The target is the chi subunit of DNA polymerase III from Alteromonas, an accessory component of the bacterial replication machinery. The site lies mainly near its C-terminus, where a helix runs into a strand and a short tail.

Target sequence: MPQVVFHALSSEQQAPQRACELVADAYTKRQRCRILCATQKQAEEVDELLWQFPADRFIPHNMYGEGPASGTPVEICWQPQQIEKCHVIVNLTDELVSNPQQFLFIYDFVPADEDAKQKARLRYKHYQQAGYAMQFESVEN

The binder is an antibody Fv with a heavy chain (HC) and a light chain (LC), each numbered sequentially.

Starting design: VH: QVQLQQSGAELVKPGASVKLSCKASGYTFTNHEMNWVRQRPEQGLEWIGWINPYNGFTQYNEKFKGKATLTTDTSSSTAYMQLSRLTSEDSAVYFCAREAFPNGFDYWGQGTLVTVSA VL: DIVMTQSPATLSVTPGDRVSLSCRASQSLSKLVHWYQQKSHESPRLLIKYASKLESGIPSRFSGSGSGSDFTLSINSVEPEDVGVYYCQNTQRLPYTFGAGTKLELK

Modelled complex:
Amino acid sequence: MPQVVFHALSSEQQAPQRACELVADAYTKRQRCRILCATQKQAEEVDELLWQFPADRFIPHNMYGEGPASGTPVEICWQPQQIEKCHVIVNLTDELVSNPQQFLFIYDFVPADEDAKQKARLRYKHYQQAGYAMQFESVEN
Amino acid sequence: QVQLQQSGAELVKPGASVKLSCKASGYTFTNHEMNWVRQRPEQGLEWIGWINPYNGFTQYNEKFKGKATLTTDTSSSTAYMQLSRLTSEDSAVYFCAREAFPNGFDYWGQGTLVTVSA
Amino acid sequence: DIVMTQSPATLSVTPGDRVSLSCRASQSLSKLVHWYQQKSHESPRLLIKYASKLESGIPSRFSGSGSGSDFTLSINSVEPEDVGVYYCQNTQRLPYTFGAGTKLELK
Repeated sequence: MPQVVFHALSSEQQAPQRACELVADAYTKRQRCRILCATQKQAEEVDELLWQFPADRFIPHNMYGEGPASGTPVEICWQPQQIEKCHVIVNLTDELVSNPQQFLFIYDFVPADEDAKQKARLRYKHYQQAGYAMQFESVEN
Repeated sequence: QVQLQQSGAELVKPGASVKLSCKASGYTFTNHEMNWVRQRPEQGLEWIGWINPYNGFTQYNEKFKGKATLTTDTSSSTAYMQLSRLTSEDSAVYFCAREAFPNGFDYWGQGTLVTVSA
Repeated sequence: DIVMTQSPATLSVTPGDRVSLSCRASQSLSKLVHWYQQKSHESPRLLIKYASKLESGIPSRFSGSGSGSDFTLSINSVEPEDVGVYYCQNTQRLPYTFGAGTKLELK
């Protein structure tokens, strides 16, 4: 049963930046990761961001369809069908992650803006009603 | 100011139904689930269910399926709970409570006393 | 259903005391546990959310801690207005469940 973790974002944080931190931590734990982006353009931006952030780490990664034949620990995707079984999926889309059972962790995000939270609220309640193990990481004040 | 104003006390006969209301103000009604909680004397708090005013979806405690029906009217920012086929076991105070994201009940109504008496 | 077991059932204190209220879950939980205060003839009031986050407007003498199956609400210097019943709540798994409450009273 996967754990579904919703990470709250402060007003100074953006989801792609937080996603980079999460996969960097997962890489330290020897976990294989996918980052699911809403568009190929976003995936290209995340790919470039992961070279720069976290600044004190080097995280081997590639966009789907690129990189070595054996793959890298972190793959960046922008279509659901590009997702394969792995330890961690980081969801940067407004949609539910399909076939959640193939992951140990599903990471999602909650924007700071109250009106923007509605899509995250719908995703959270959907996973909860489906019986997944829910977690929430609040923002430290 | 977030406020949840509940309807007044009800005195009803066994077998009857009652519809309780909870009028919300001070926030965007469709951005938060509305929960309902029963408090019987000396038995503490029992969660009944929630309704999402955005799409009408509900989740019930199995204990209350068939007993409670949750609805909303978004035009009046009001949540409703209908309790059916009442018995003396249903005599209690019933609260509505707004759910914070993702959980926790950050604002509560004042409660509605329902008394079921022959 | 997850059972939330609170202890003690009643706690008699003197103003200024440091007190701790225990809440034990029947299964290991993450941090989706919340604490409420209910004063006589009032609605519950949210004190602590997510095990340890103090709700806005709640005095800083209240704090929460815990993980897994053991959760604690602490009051570092009890005041007379803290009299009431304290409930913990599970929201990690459906159905949401409350503990039976701890009554805090003055000696």

Binder residues carry an HC or LC label; unlabelled residues belong to the target. The helix presents Q118, R121, L122, Y124, K125, Q128 and Q129, while the strands contribute V110, M134, Q135 and F136. All structures and binding effects here are computed and would need experimental confirmation. Each variant is compared with the baseline, the best design so far.

The HC P102N variant is predicted to reduce affinity sharply. In the baseline, this CDR-H3 proline rests against Y124 and F136. The variant has no reliable pose, so its contacts are unknown, but a polar amide is plausibly a poor partner for these aromatic rings. The proline stays.

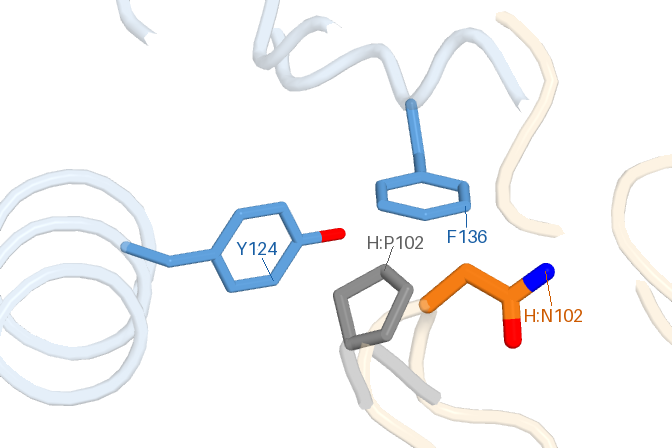
HC P102N beside Y124 and F136, with the old side chain gray, the new one orange and target residues blue. The close-ups each come from a single predicted structure, whose polar contacts are dashed; a bond that most other predictions lack is treated as absent in the text.

Consider HC F101Y. Relative to the baseline, predicted affinity is lowered. The CDR-H3 phenylalanine nestles among V110, A120, R121, Y124 and F136. Tyrosine reaches K117 and hydrogen-bonds to the R121 backbone, but loses its packing with A120, Y124 and F136. Accommodating the hydroxyl probably shifts the ring, and the new bond does not repay the cost.

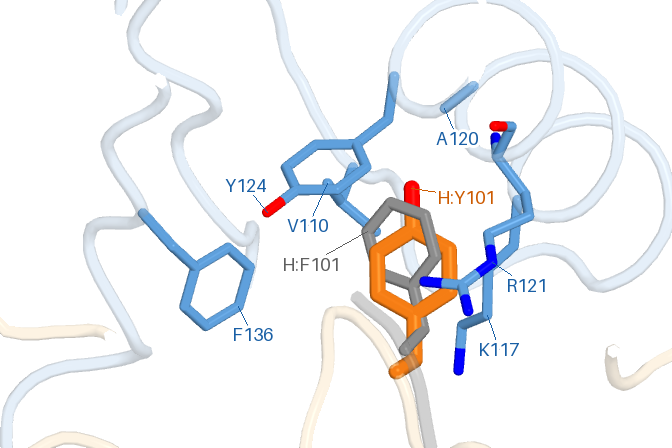
HC F101Y with V110, K117, A120, R121, Y124 and F136.

If the binder acquires HC T30H and HC P102Y, the complex is expected to be much less stable. HC T30, in CDR-H1, hydrogen-bonds to Q118 through its backbone, which histidine could in principle also do. Tyrosine may be too bulky for the space against Y124 and F136, but no dependable pose emerges and the two effects cannot be separated.

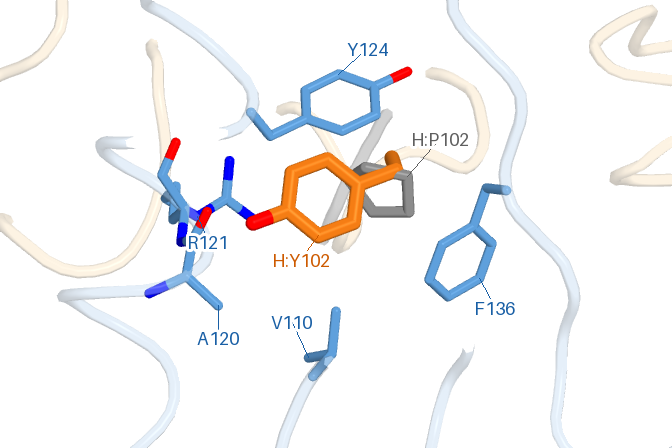
HC P102Y with V110, A120, R121, Y124 and F136.

HC F101L with LC R93Q seems, in the prediction, to diminish affinity greatly. LC R93, in CDR-L3, only grazes G131 and A133, so suspicion falls on replacing the well-packed phenylalanine with a smaller, branched side chain. Without a trustworthy pose, that remains an inference.

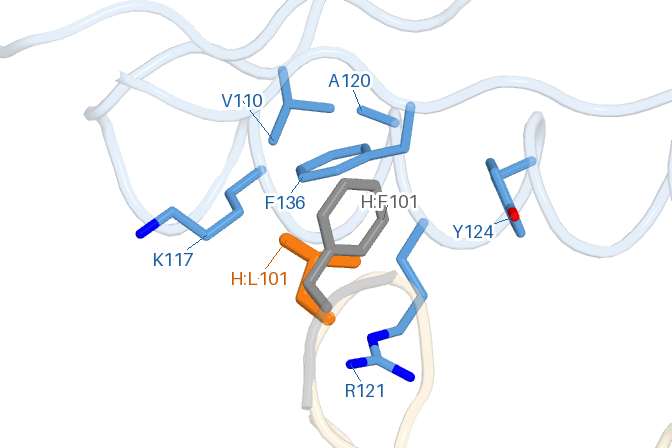
HC F101L with V110, K117, A120, R121, Y124 and F136.

The variant combining HC P102L and LC R93L is predicted to enhance affinity. The HC leucine keeps the proline's nonpolar contact with Y124 and F136, while the LC leucine merely brushes Q128. Elsewhere, HC E33 gains a salt bridge to K125 and LC L32 meets F136, although HC F101 loses touch with that ring. Neither mutation can take sole credit, and both enter the baseline.

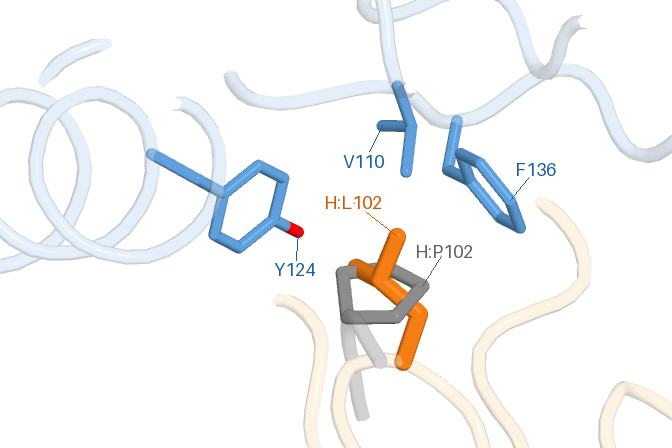
HC P102L with V110, Y124 and F136.

Now take HC W50Y with HC F101V. Computed affinity falls far below the baseline. The CDR-H2 tryptophan lies against K125, and the phenylalanine against V110, A120, R121 and Y124. Both replacements are smaller and may leave gaps, though the variant cannot be placed with confidence.

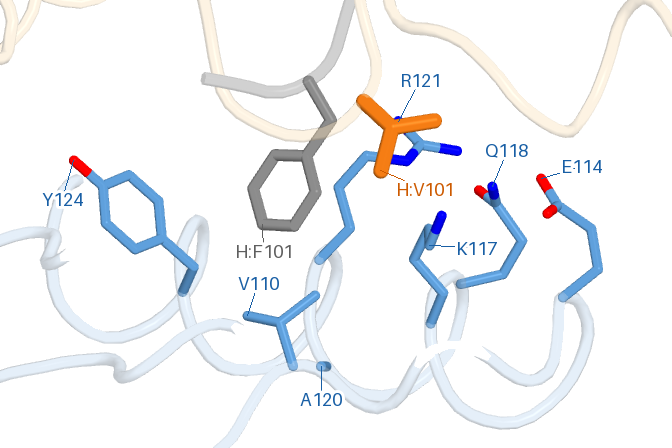
HC F101V with V110, E114, K117, Q118, A120, R121 and Y124.

With HC F57N, HC L102P and LC S30N, the modelled complex becomes more stable. HC F57, in CDR-H2, has no consistent contact, whereas asparagine hydrogen-bonds to Q129. In CDR-L1, LC S30 only skims the strand, but asparagine packs against Q135 and hydrogen-bonds to Q3 and the M134 backbone. The restored proline touches Y124 and F136, as leucine does.

Small amides plausibly suit these polar edges, although the individual contributions are unresolved. All three mutations carry forward, alongside LC R93L.

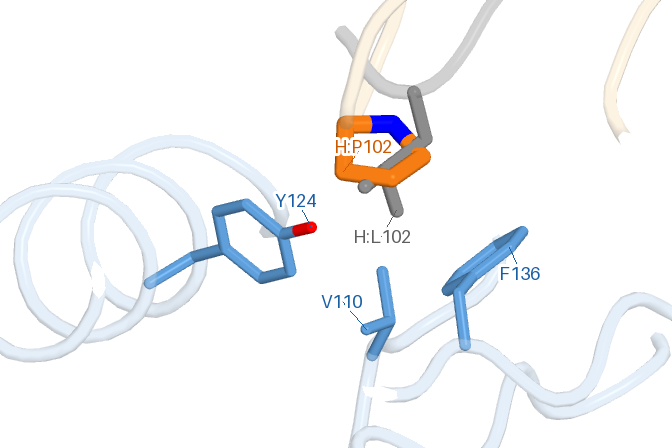
HC L102P with V110, Y124 and F136.

HC A100N appears to enhance predicted affinity. This CDR-H3 alanine scarcely reaches R121, and asparagine makes no lasting target contact, so direct contacts do not explain the gain. The effect may come through loop shape: LC L32 regains F136 and LC Y50 hydrogen-bonds to its backbone, while HC N31 trades a bond to D115 for packing against Q118. The mutation joins the baseline.

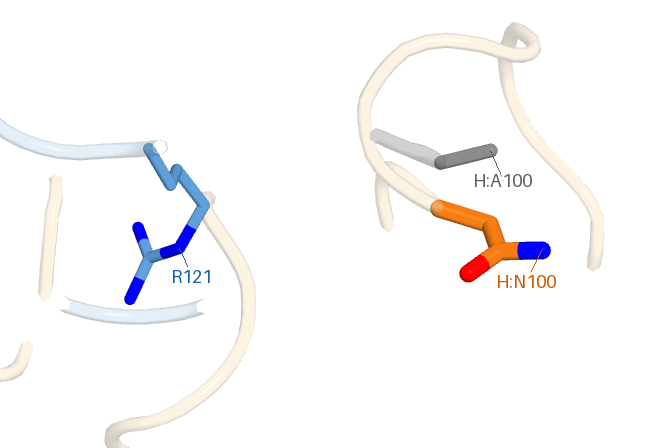
HC A100N near R121.

Together, HC T30Q, HC N31Y and HC W50E are predicted to reduce affinity heavily. Both CDR-H1 positions keep their backbone bonds to R121, and the tyrosine adds contacts with E114 and D115. Glutamate forms a salt bridge with K125 but gives up the tryptophan's packing against K125 and Q129, and HC N57 and HC T58 lose their bonds to Q129. Lost support around Q129 may outweigh the new charge pair, though no mutation is isolated.

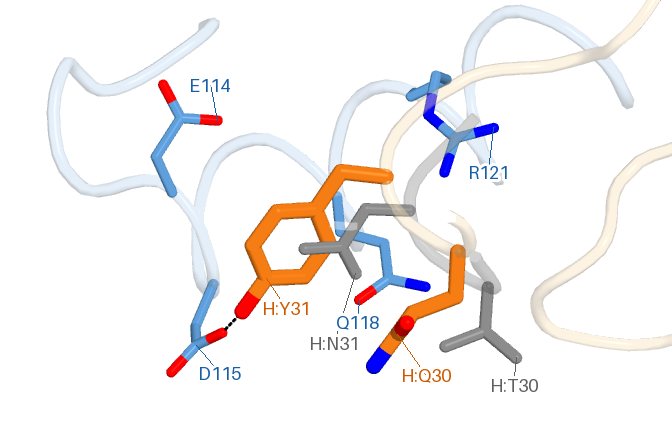
HC N31Y and HC T30Q with E114, D115, Q118 and R121.

Consider LC Q92F. Predicted affinity is lowered substantially. This CDR-L3 glutamine hydrogen-bonds to Q128 through its backbone and to the M134 backbone through its side chain. Phenylalanine keeps the former, but can only pack against M134, and LC K53 also loses its bond to V139. The strand's backbone appears to need a polar partner here.

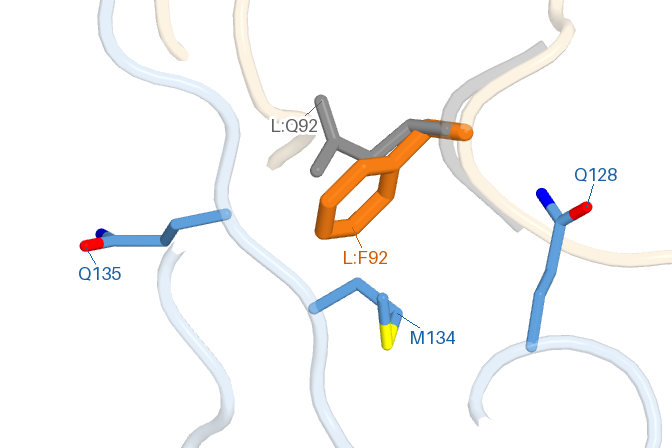
LC Q92F with Q128, M134 and Q135.

Assuming the binder acquires HC H32W and LC Y50I, the complex is expected to be less stable. Either residue at HC position 32 makes only glancing contact with R121. LC Y50, in CDR-L2, packs against F136 and S138 and hydrogen-bonds to their backbones, whereas isoleucine retains only the F136 packing. Losing the tyrosine's ring and hydroxyl is the likelier cause.

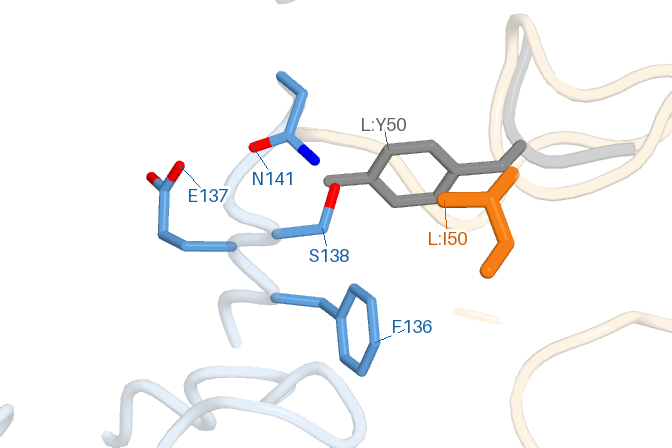
LC Y50I with F136, E137, S138 and N141.

The combination of HC Y54F, LC L32S and LC K53Q seems to diminish computed affinity. In CDR-H2, phenylalanine keeps the tyrosine's contact with L122 and adds Q118. On the other chain, serine gives up the leucine's packing against F136, and glutamine keeps the lysine's bond to S138 but misses the V139 backbone. The visible losses point toward the LC mutations.

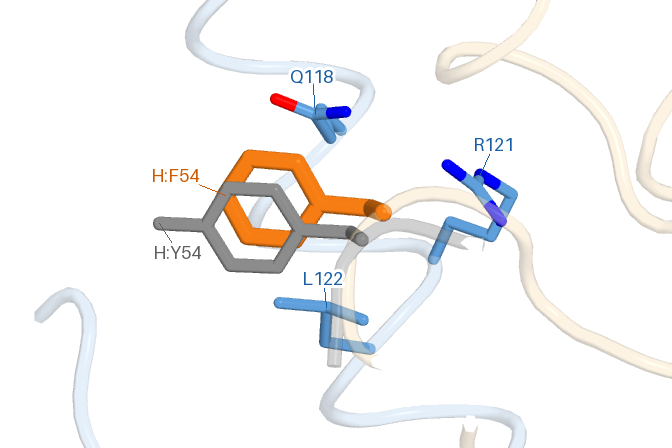
HC Y54F with Q118, R121 and L122.

The HC Y54M variant is predicted to be roughly affinity-neutral. Methionine covers L122, as tyrosine does, and also reaches Q118. A nonpolar side chain apparently suffices here, which supports blaming the LC mutations in the previous variant. The LC K53 bond to V139 disappears here too, suggesting that it is dispensable. The baseline keeps its tyrosine.

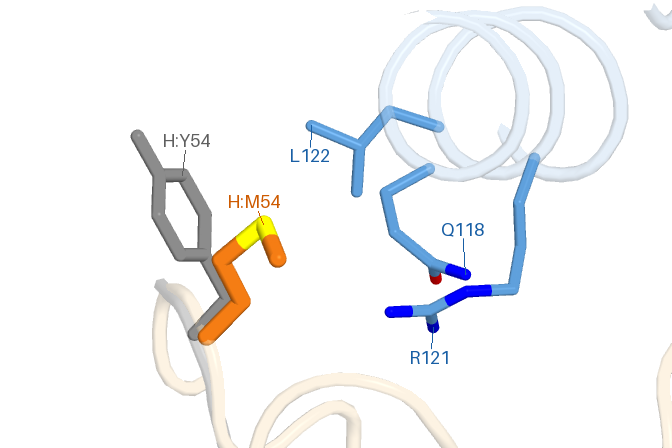
HC Y54M with Q118, R121 and L122.

Take HC N52R with HC F101Y. Predicted affinity drops steeply, and no credible pose is found. HC N52 sits in CDR-H2 just within reach of R121 and L122, so arginine could bring both crowding and charge repulsion. That may compound the tyrosine mutation, which is already unfavorable alone in the starting design.

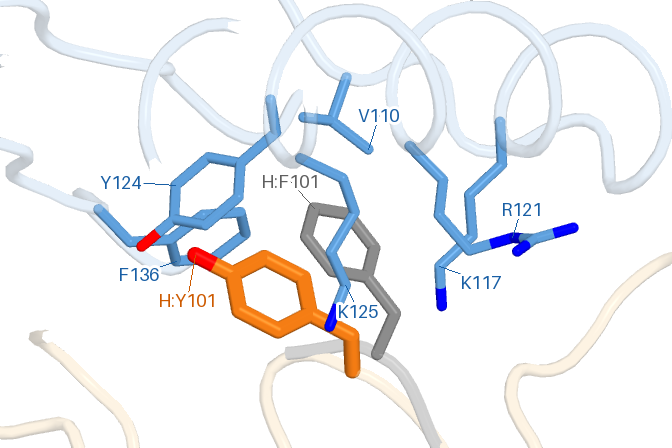
HC F101Y, laid onto the baseline's pose, with V110, K117, R121, Y124, K125 and F136.

With HC P102N and LC S52H, the modelled complex is far less stable. The proline packs against F136; asparagine touches both F136 and Y124 and even hydrogen-bonds to Y124. However, LC L32 loses F136, and LC Y50 loses its bond to that residue's backbone. Neither residue at LC position 52, in CDR-L2, holds a target contact. Given the earlier single mutation, asparagine is the probable cause, despite its extra bond.

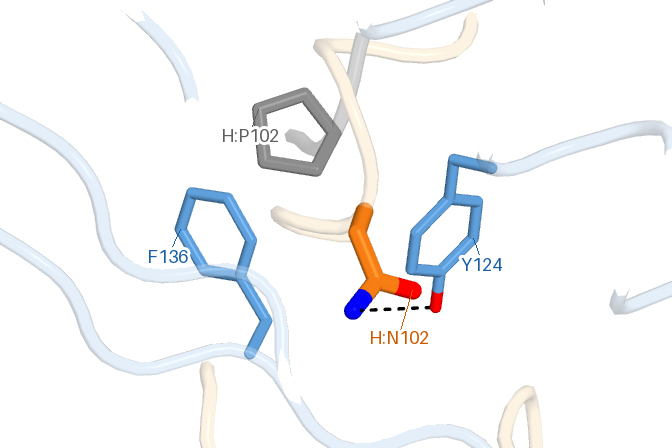
HC P102N with Y124 and F136.

HC E33S, HC Y54D and LC Y96M together seem to diminish predicted affinity severely. They remove the CDR-H1 glutamate that forms salt bridges with R121 and K125, put a charge where tyrosine covers L122, and take away the CDR-L3 hydroxyl that bonds to K125. Any of these could be costly, and the pose is too uncertain to say more.

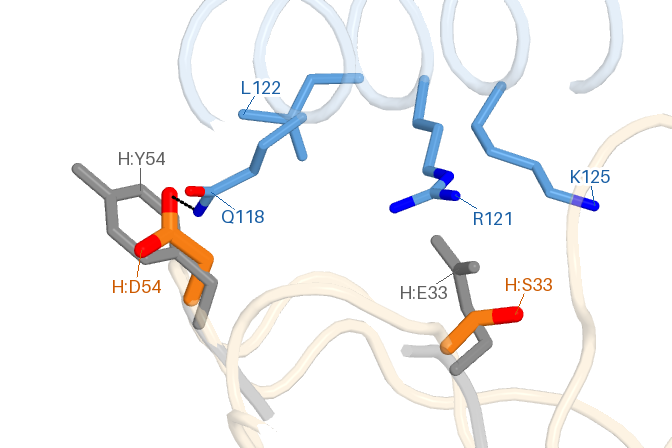
HC E33S and HC Y54D with Q118, R121, L122 and K125.

The best design carries HC F57N, HC A100N, LC S30N and LC R93L. It is predicted to bind far better than the starting design, with a confidently modelled interface.

Final design: VH: QVQLQQSGAELVKPGASVKLSCKASGYTFTNHEMNWVRQRPEQGLEWIGWINPYNGNTQYNEKFKGKATLTTDTSSSTAYMQLSRLTSEDSAVYFCARENFPNGFDYWGQGTLVTVSA VL: DIVMTQSPATLSVTPGDRVSLSCRASQSLNKLVHWYQQKSHESPRLLIKYASKLESGIPSRFSGSGSGSDFTLSINSVEPEDVGVYYCQNTQLLPYTFGAGTKLELK

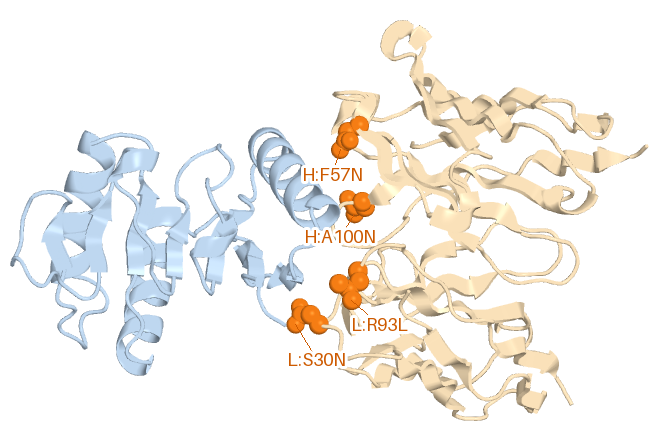
The final complex, with the target pale blue, the binder pale orange and side chains that differ from the start shown as orange spheres.

For this target, the predictions favor a nonpolar core against V110, Y124 and F136, with phenylalanine at HC 101, proline or possibly leucine at HC 102, and leucine at LC 32. Along the helix, the favored design meets R121 and K125 with the acidic HC E33, adds HC E99 and LC Y96 at K125, and lays HC W50 across K125 and Q129. Some of these roles rest only on contacts or combined mutations. L122 accepts either tyrosine or methionine at HC 54.

Around the edges, the predictions favor hydrogen-bonding side chains: LC Q92 and LC Y50 along the target's backbone, and probably asparagine at HC 57 and LC 30. Asparagine at HC 100 is favored without touching the target directly. They disfavor adding a hydroxyl to HC F101, placing asparagine at HC 102, and trading the LC Q92 amide for an aromatic ring. Shrinking HC F101 or HC W50, or stripping R121 and K125 of their partners, also looks risky.